Substitutions in a minibinder against a phosphopantetheine-binding protein

A serine at the head of an isoleucine-rich helix is the landmark of this site on a phosphopantetheine-binding protein from Xanthomonadaceae. The binder, 74 residues long, meets the site with two helices. All structures are models, and the effects on binding are predicted from them, not measured.

Target: METTERTTLELLARELEKITDSERCPVDVSLTELGVDSINIIEMIVFCESLYGAFDPEKIEINNFTTLEGLDRQLTALTVPVVA

Starting binder: SSSSSMSREEALELYKELAVEKVKKEREEVKKAAGEEEEEEEGAGAWMADVKLAIKIYAAVKEEVKEELARKLQ

That serine is target S38. Every substitution is in the binder, and target residues are labelled as such. Each round is compared with the reference, the best design so far.

In the first helix, L12 rests against target E49 and S50. Does L12F give better predicted affinity than the starting design? Yes, and the variant becomes the reference. F12 keeps target S50 and trades E49 for V46 and F47, while binder Y15 gains target V46 and K16 pairs with target E15. The larger ring probably reaches a hydrophobic patch that leucine misses.

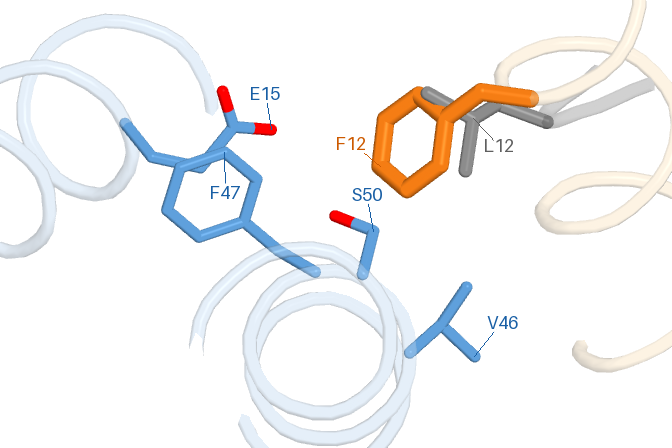
L12F near target E15, V46, F47 and S50, with the old binder laid onto the new pose, the old side chain gray, the new one orange and target residues blue. The close-ups each come from a single predicted structure, whose polar contacts are dashed; the text follows the consensus of the predictions, so the two can differ.

Y15 touches target V46, while Y58 in the second helix covers target I42, I45, V46 and P57 and hydrogen-bonds to E49. Is Y15M with Y58T a predicted improvement? No, it is a step backward. M15 only grazes target E49, and T58 keeps just I45. Lost aromatic coverage is a likely cause, though the two effects cannot be separated.

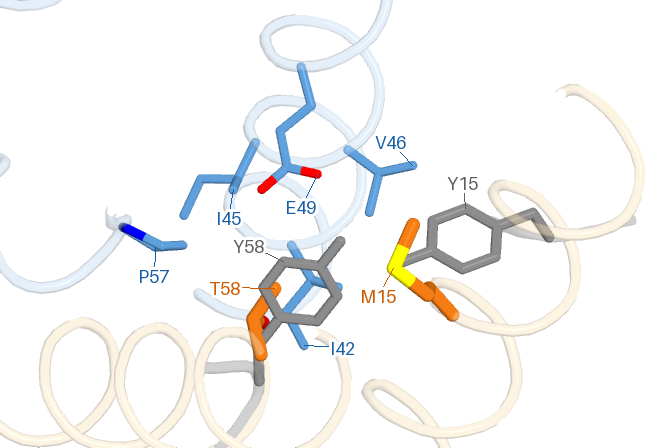
Y58T and Y15M with target I42, I45, V46, E49 and P57.

V51 sits against target S38, I41 and I62, and I55 against target I41, I45, P57 and E58. Are V51W and I55F together likely to reinforce the interaction? No, they probably undermine it severely. The model finds no reliable placement for this binder, so new contacts cannot be read. One or both rings may be too large for this closely fitted area.

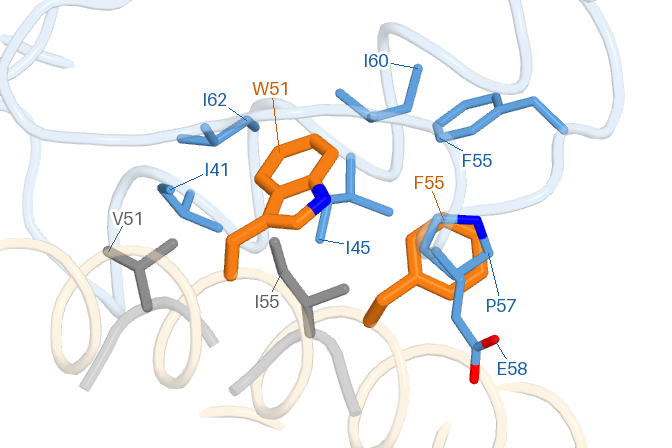
I55F and V51W with target I41, I45, F55, P57, E58, I60 and I62.

V20 lies against target I39 and E43. Might V20F be expected to bind more poorly? Yes, poorer binding is expected. F20 trades target I39 for I42, while binder F12 loses target F47 and K16 loses target E15 and E43. The bulky ring may disturb the seating of the first helix.

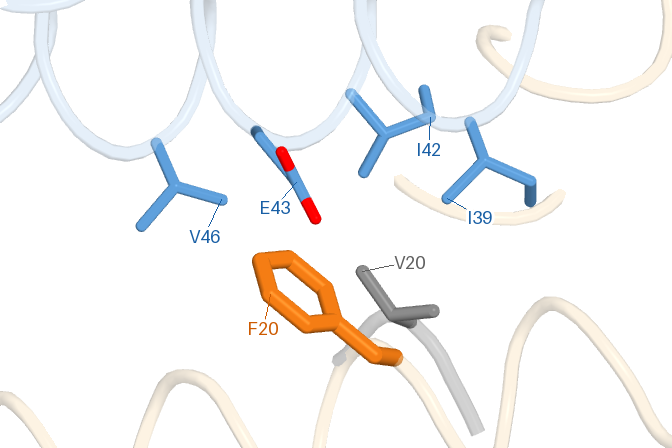
V20F with target I39, I42, E43 and V46.

Neither A11 nor K72 is in lasting contact with the target. What consequence do A11I and K72R together have for modelled binding? Essentially none, and the reference stays. The new side chains also lie outside the interface, which plausibly explains the result.

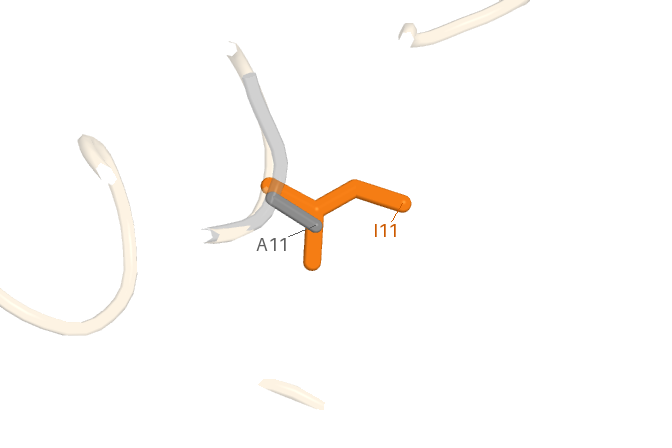
A11I, with no target residue near enough to draw.

M48 leans on target N63, in a loop. What is the expected outcome of M48E? Binding is likely comparable to the reference, and methionine is kept. E48 retains target N63 and hydrogen-bonds to the side chain and backbone of N64. At a polar edge, such bonds may merely replace bonds to water.

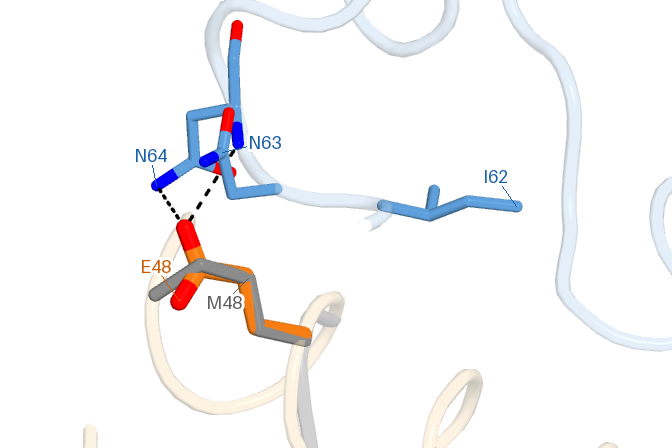
M48E with target I62, N63 and N64.

A54 meets target I42, and K56 only brushes target E58. Does A54V with K56Y give better predicted affinity? No, far poorer. V54 adds target S38 and I41, and Y56 remains marginal, while binder F12, Y15 and K16 lose target F47, V46 and E15, respectively. Crowding at position 54 may shift the binder, although this round does not isolate it.

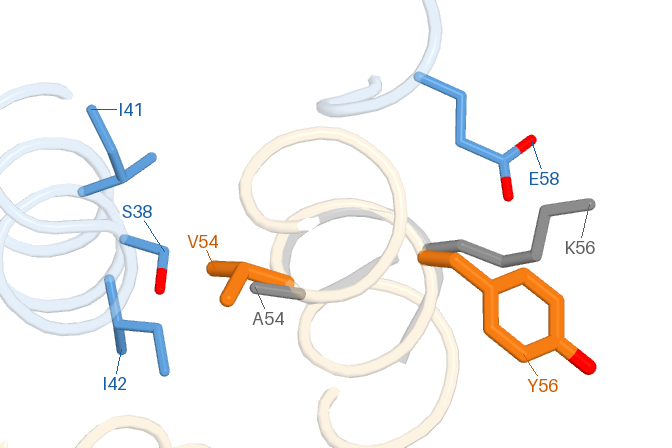
A54V and K56Y with target S38, I41, I42 and E58.

M48 touches target N63, and K56 lies just within reach of target E58. Is M48R with K56Y an improvement in predicted binding? No, it is on par and is not adopted. R48 and Y56 make much the same contacts as their predecessors. Since tyrosine is tolerated here, A54V becomes the likelier culprit in the previous round.

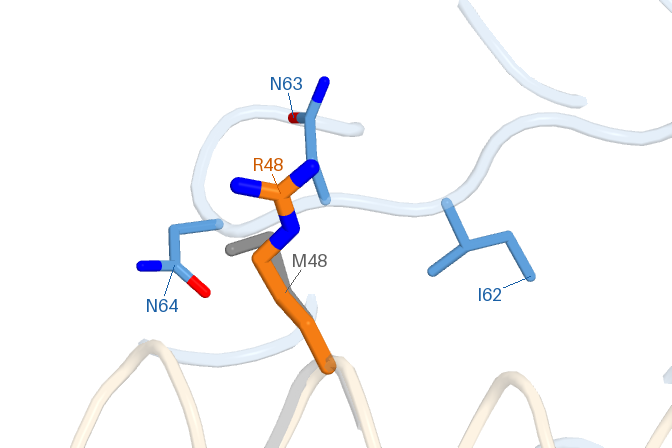
M48R with target I62, N63 and N64.

E13 has no regular partner, whereas K62 forms a salt bridge with target E49 and a hydrogen bond to the backbone of target F55. Are E13W and K62A likely to reinforce the interaction? No, they probably leave it as it is, and neither is kept. Neither new residue holds on to the target, so the lysine's bonds seem dispensable, perhaps because water competes for them.

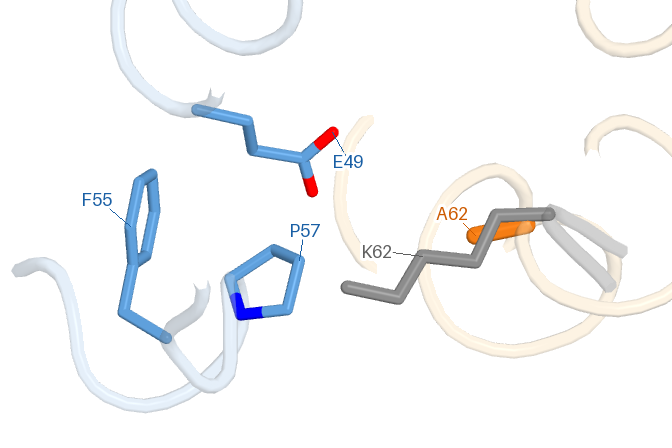
K62A with target E49, F55 and P57.

K24 rests on target I39, and Y58 spans target I42, I45, V46, E49 and P57. Might K24H with Y58L be expected to bind more poorly? Yes, weaker binding is predicted. H24 loses contact, and L58 gives up target V46 and E49, including the hydrogen bond. Binder Y15 and K66 pick up target E49, evidently without making up the loss. Both variants lacking Y58 suggest that its ring and hydroxyl matter, though each carries a second substitution.

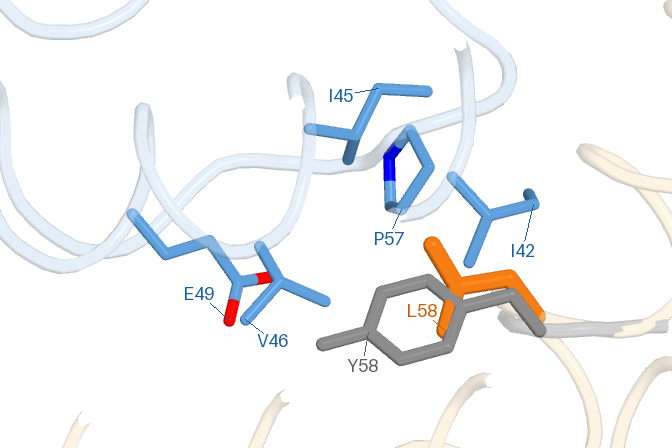
Y58L with target I42, I45, V46, E49 and P57.

A59 faces target P57 and E58. What does A59L do to computed binding? It leaves it about unchanged, so alanine stays. L59 touches the same residues, while binder I55 loses target I41 and E58, and Y58 loses target P57. Any gain from the larger side chain may be offset by its neighbours' losses.

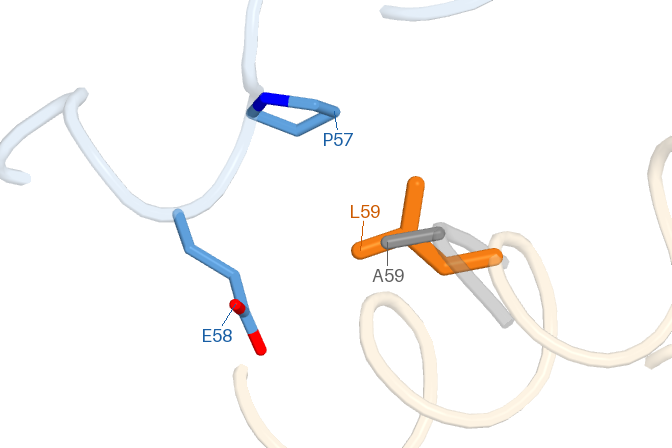
A59L with target P57 and E58.

K16 forms a salt bridge with target E15 and lies along target E43 and V46, while D50 scarcely reaches target S38. How are K16R and D50N together expected to fare? Binding is likely improved, and this variant becomes the reference. R16 keeps those contacts and adds a hydrogen bond to the backbone of target E43, despite nearing the positive target K18. N50 stays marginal, but binder E42, in the loop, now hydrogen-bonds to target S38, and W47 gains target D37. Arginine's extra hydrogen-bond donors may help, as may removing a negative charge from an acidic target's vicinity; neither substitution can be credited alone.

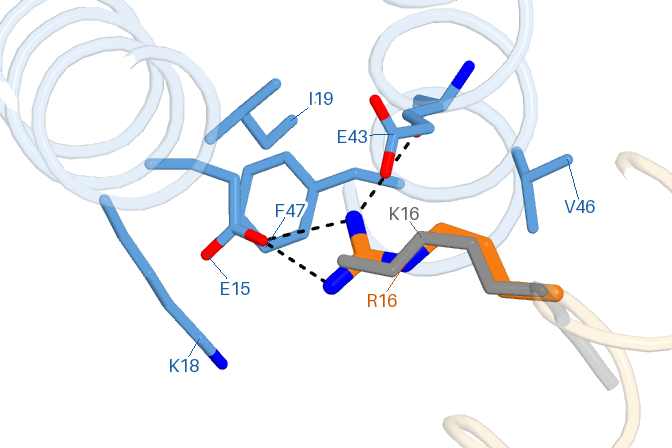
K16R with target E15, K18, I19, E43, V46 and F47.

In this reference, A11 has no stable contact and M48 touches target N63 and N64. Does A11I with M48E give better predicted affinity? No, much poorer. I11 still has no partner, and E48 again hydrogen-bonds to target N64. Binder F12, E13 and Y15 lose target F47, K18 and V46, respectively, suggesting a shifted first helix. The substituted residues' own contacts do not explain the drop.

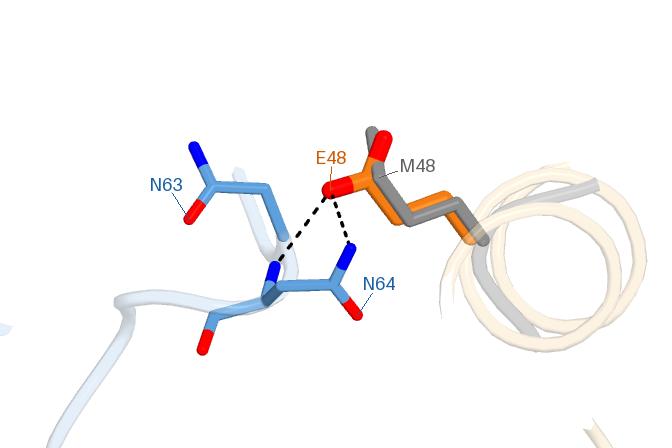
M48E with target N63 and N64.

Is M48E alone, replacing the methionine beside target N63 and N64, a predicted improvement on this reference? No, it is on par and is not retained. E48 forms the same bonds to target N64, and binder A44 adds a backbone hydrogen bond there. The previous loss therefore seems to stem from A11I, in this background or in combination with M48E.

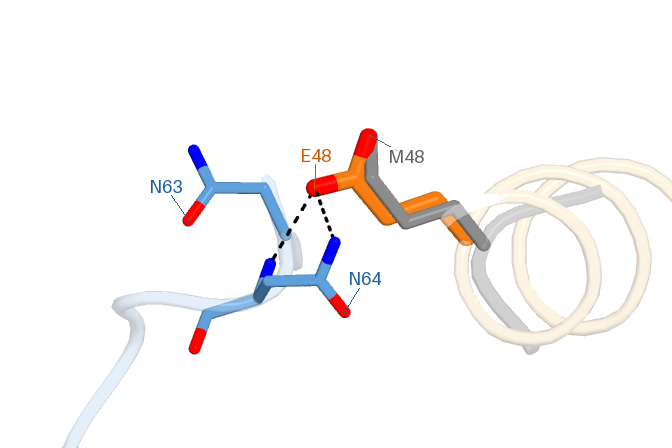
M48E with target N63 and N64.

A54 lies against target I42. Is A54F likely to reinforce the interaction? No, it probably undermines it. F54 also reaches target S38 and I39, but binder E13, R27 and K62 lose their polar links to target K18, S38 and F55, respectively. As with valine, the larger side chain touches more yet may keep the binder from settling.

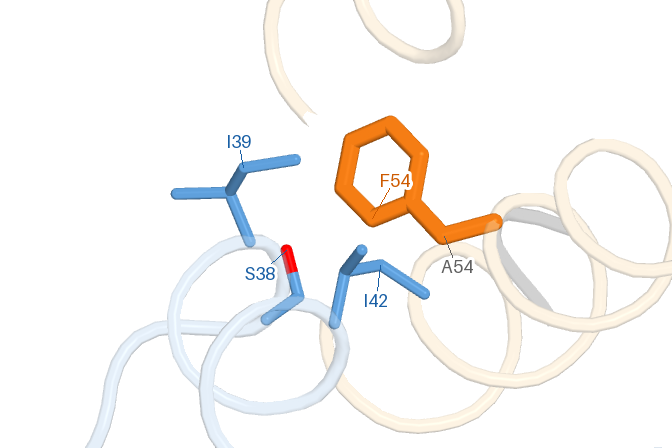
A54F with target S38, I39 and I42.

K24 contacts target I39. Might K24A be expected to bind more poorly? No, binding should be similar, and the reference stands. A24 still touches target I39, suggesting that the lysine's length and charge contribute little.

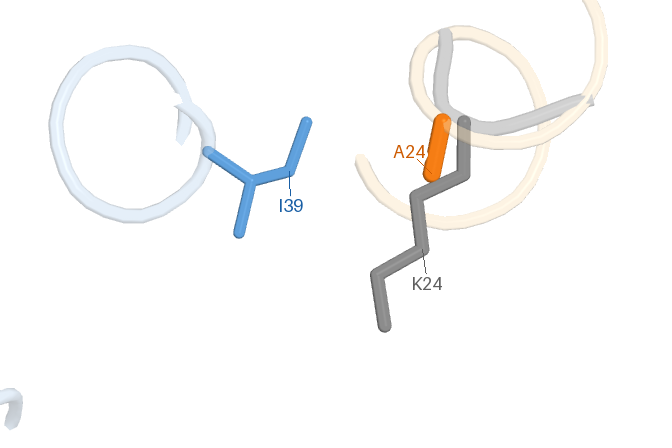
K24A with target I39.

V20 rests on target E43, and binder E42 hydrogen-bonds to the side chain and backbone of target S38. What follows for modelled binding from V20A with E42A? It becomes much weaker. A20 only skims target I39 and E43, A42 loses the serine, and binder R16 loses its bond to the backbone of target E43. Lost packing, a lost loop anchor or both could be responsible.

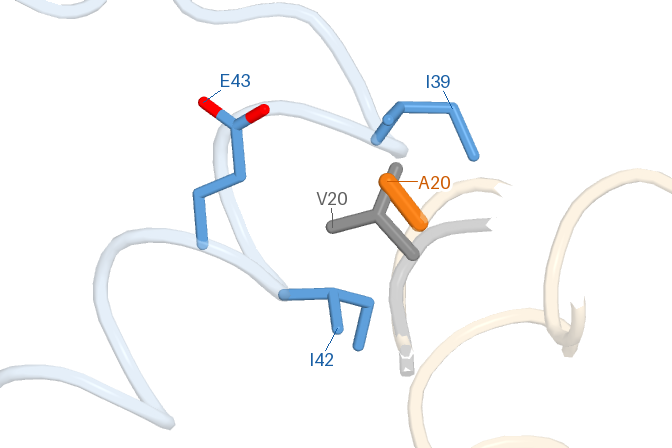
V20A with target I39, I42 and E43.

K24 lies on target I39, and M48 on target N63 and N64. What is the expected outcome of K24A with M48E? Binding is likely comparable, so the reference is unchanged. A24 keeps target I39, and E48 hydrogen-bonds to target N64. Both positions appear as tolerant together as they are separately.

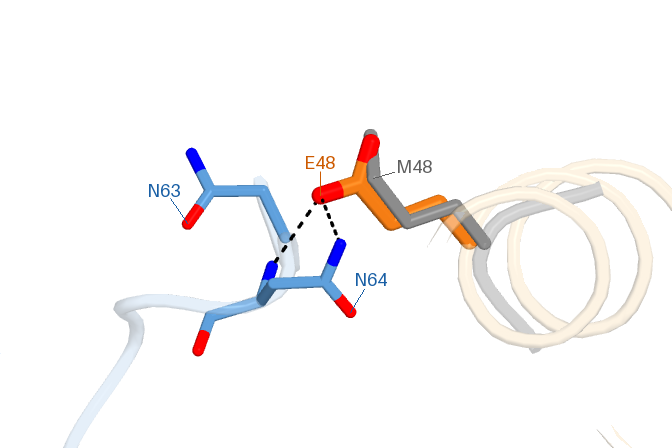
M48E with target N63 and N64.

The best design overall carries L12F, K16R and D50N. It is predicted to bind far better than the starting design, with a confidently modelled interface.

Final binder: SSSSSMSREEAFELYRELAVEKVKKEREEVKKAAGEEEEEEEGAGAWMANVKLAIKIYAAVKEEVKEELARKLQ

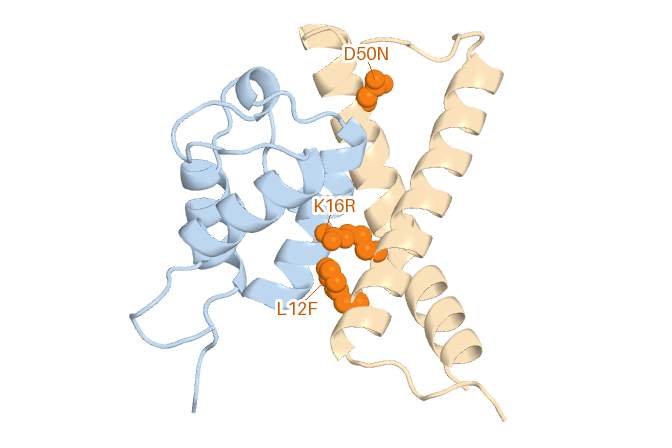
The final complex, with the target pale blue, the binder pale orange and side chains that differ from the start as orange spheres.

For this target, the predictions favor hydrophobic side chains sized to fit the helix running from target S38 to S50. That means phenylalanine at binder position 12 against target V46 and F47, and probably tyrosine at 58 across target I42, I45, V46 and P57, bonding to E49. They favor keeping V20 and A54 compact, with V51 and I55 over target I41. W47 contacts the target loop around I62 and N63, though its importance is untested.

Among polar residues, the predictions favor arginine at binder position 16, near target E15 and E43, together with asparagine at 50, and keeping binder E42 on target S38, though none of these is tested alone. Binder positions 24, 48, 56, 59 and 62 tolerate certain changes without predicted gain. The changes to avoid are bulk at 20 or 54, large rings at 51 and 55 together, the paired loss of V20 and E42, and A11I combined with M48E. Extra contacts appear worthwhile only when the rest of the binder stays well seated.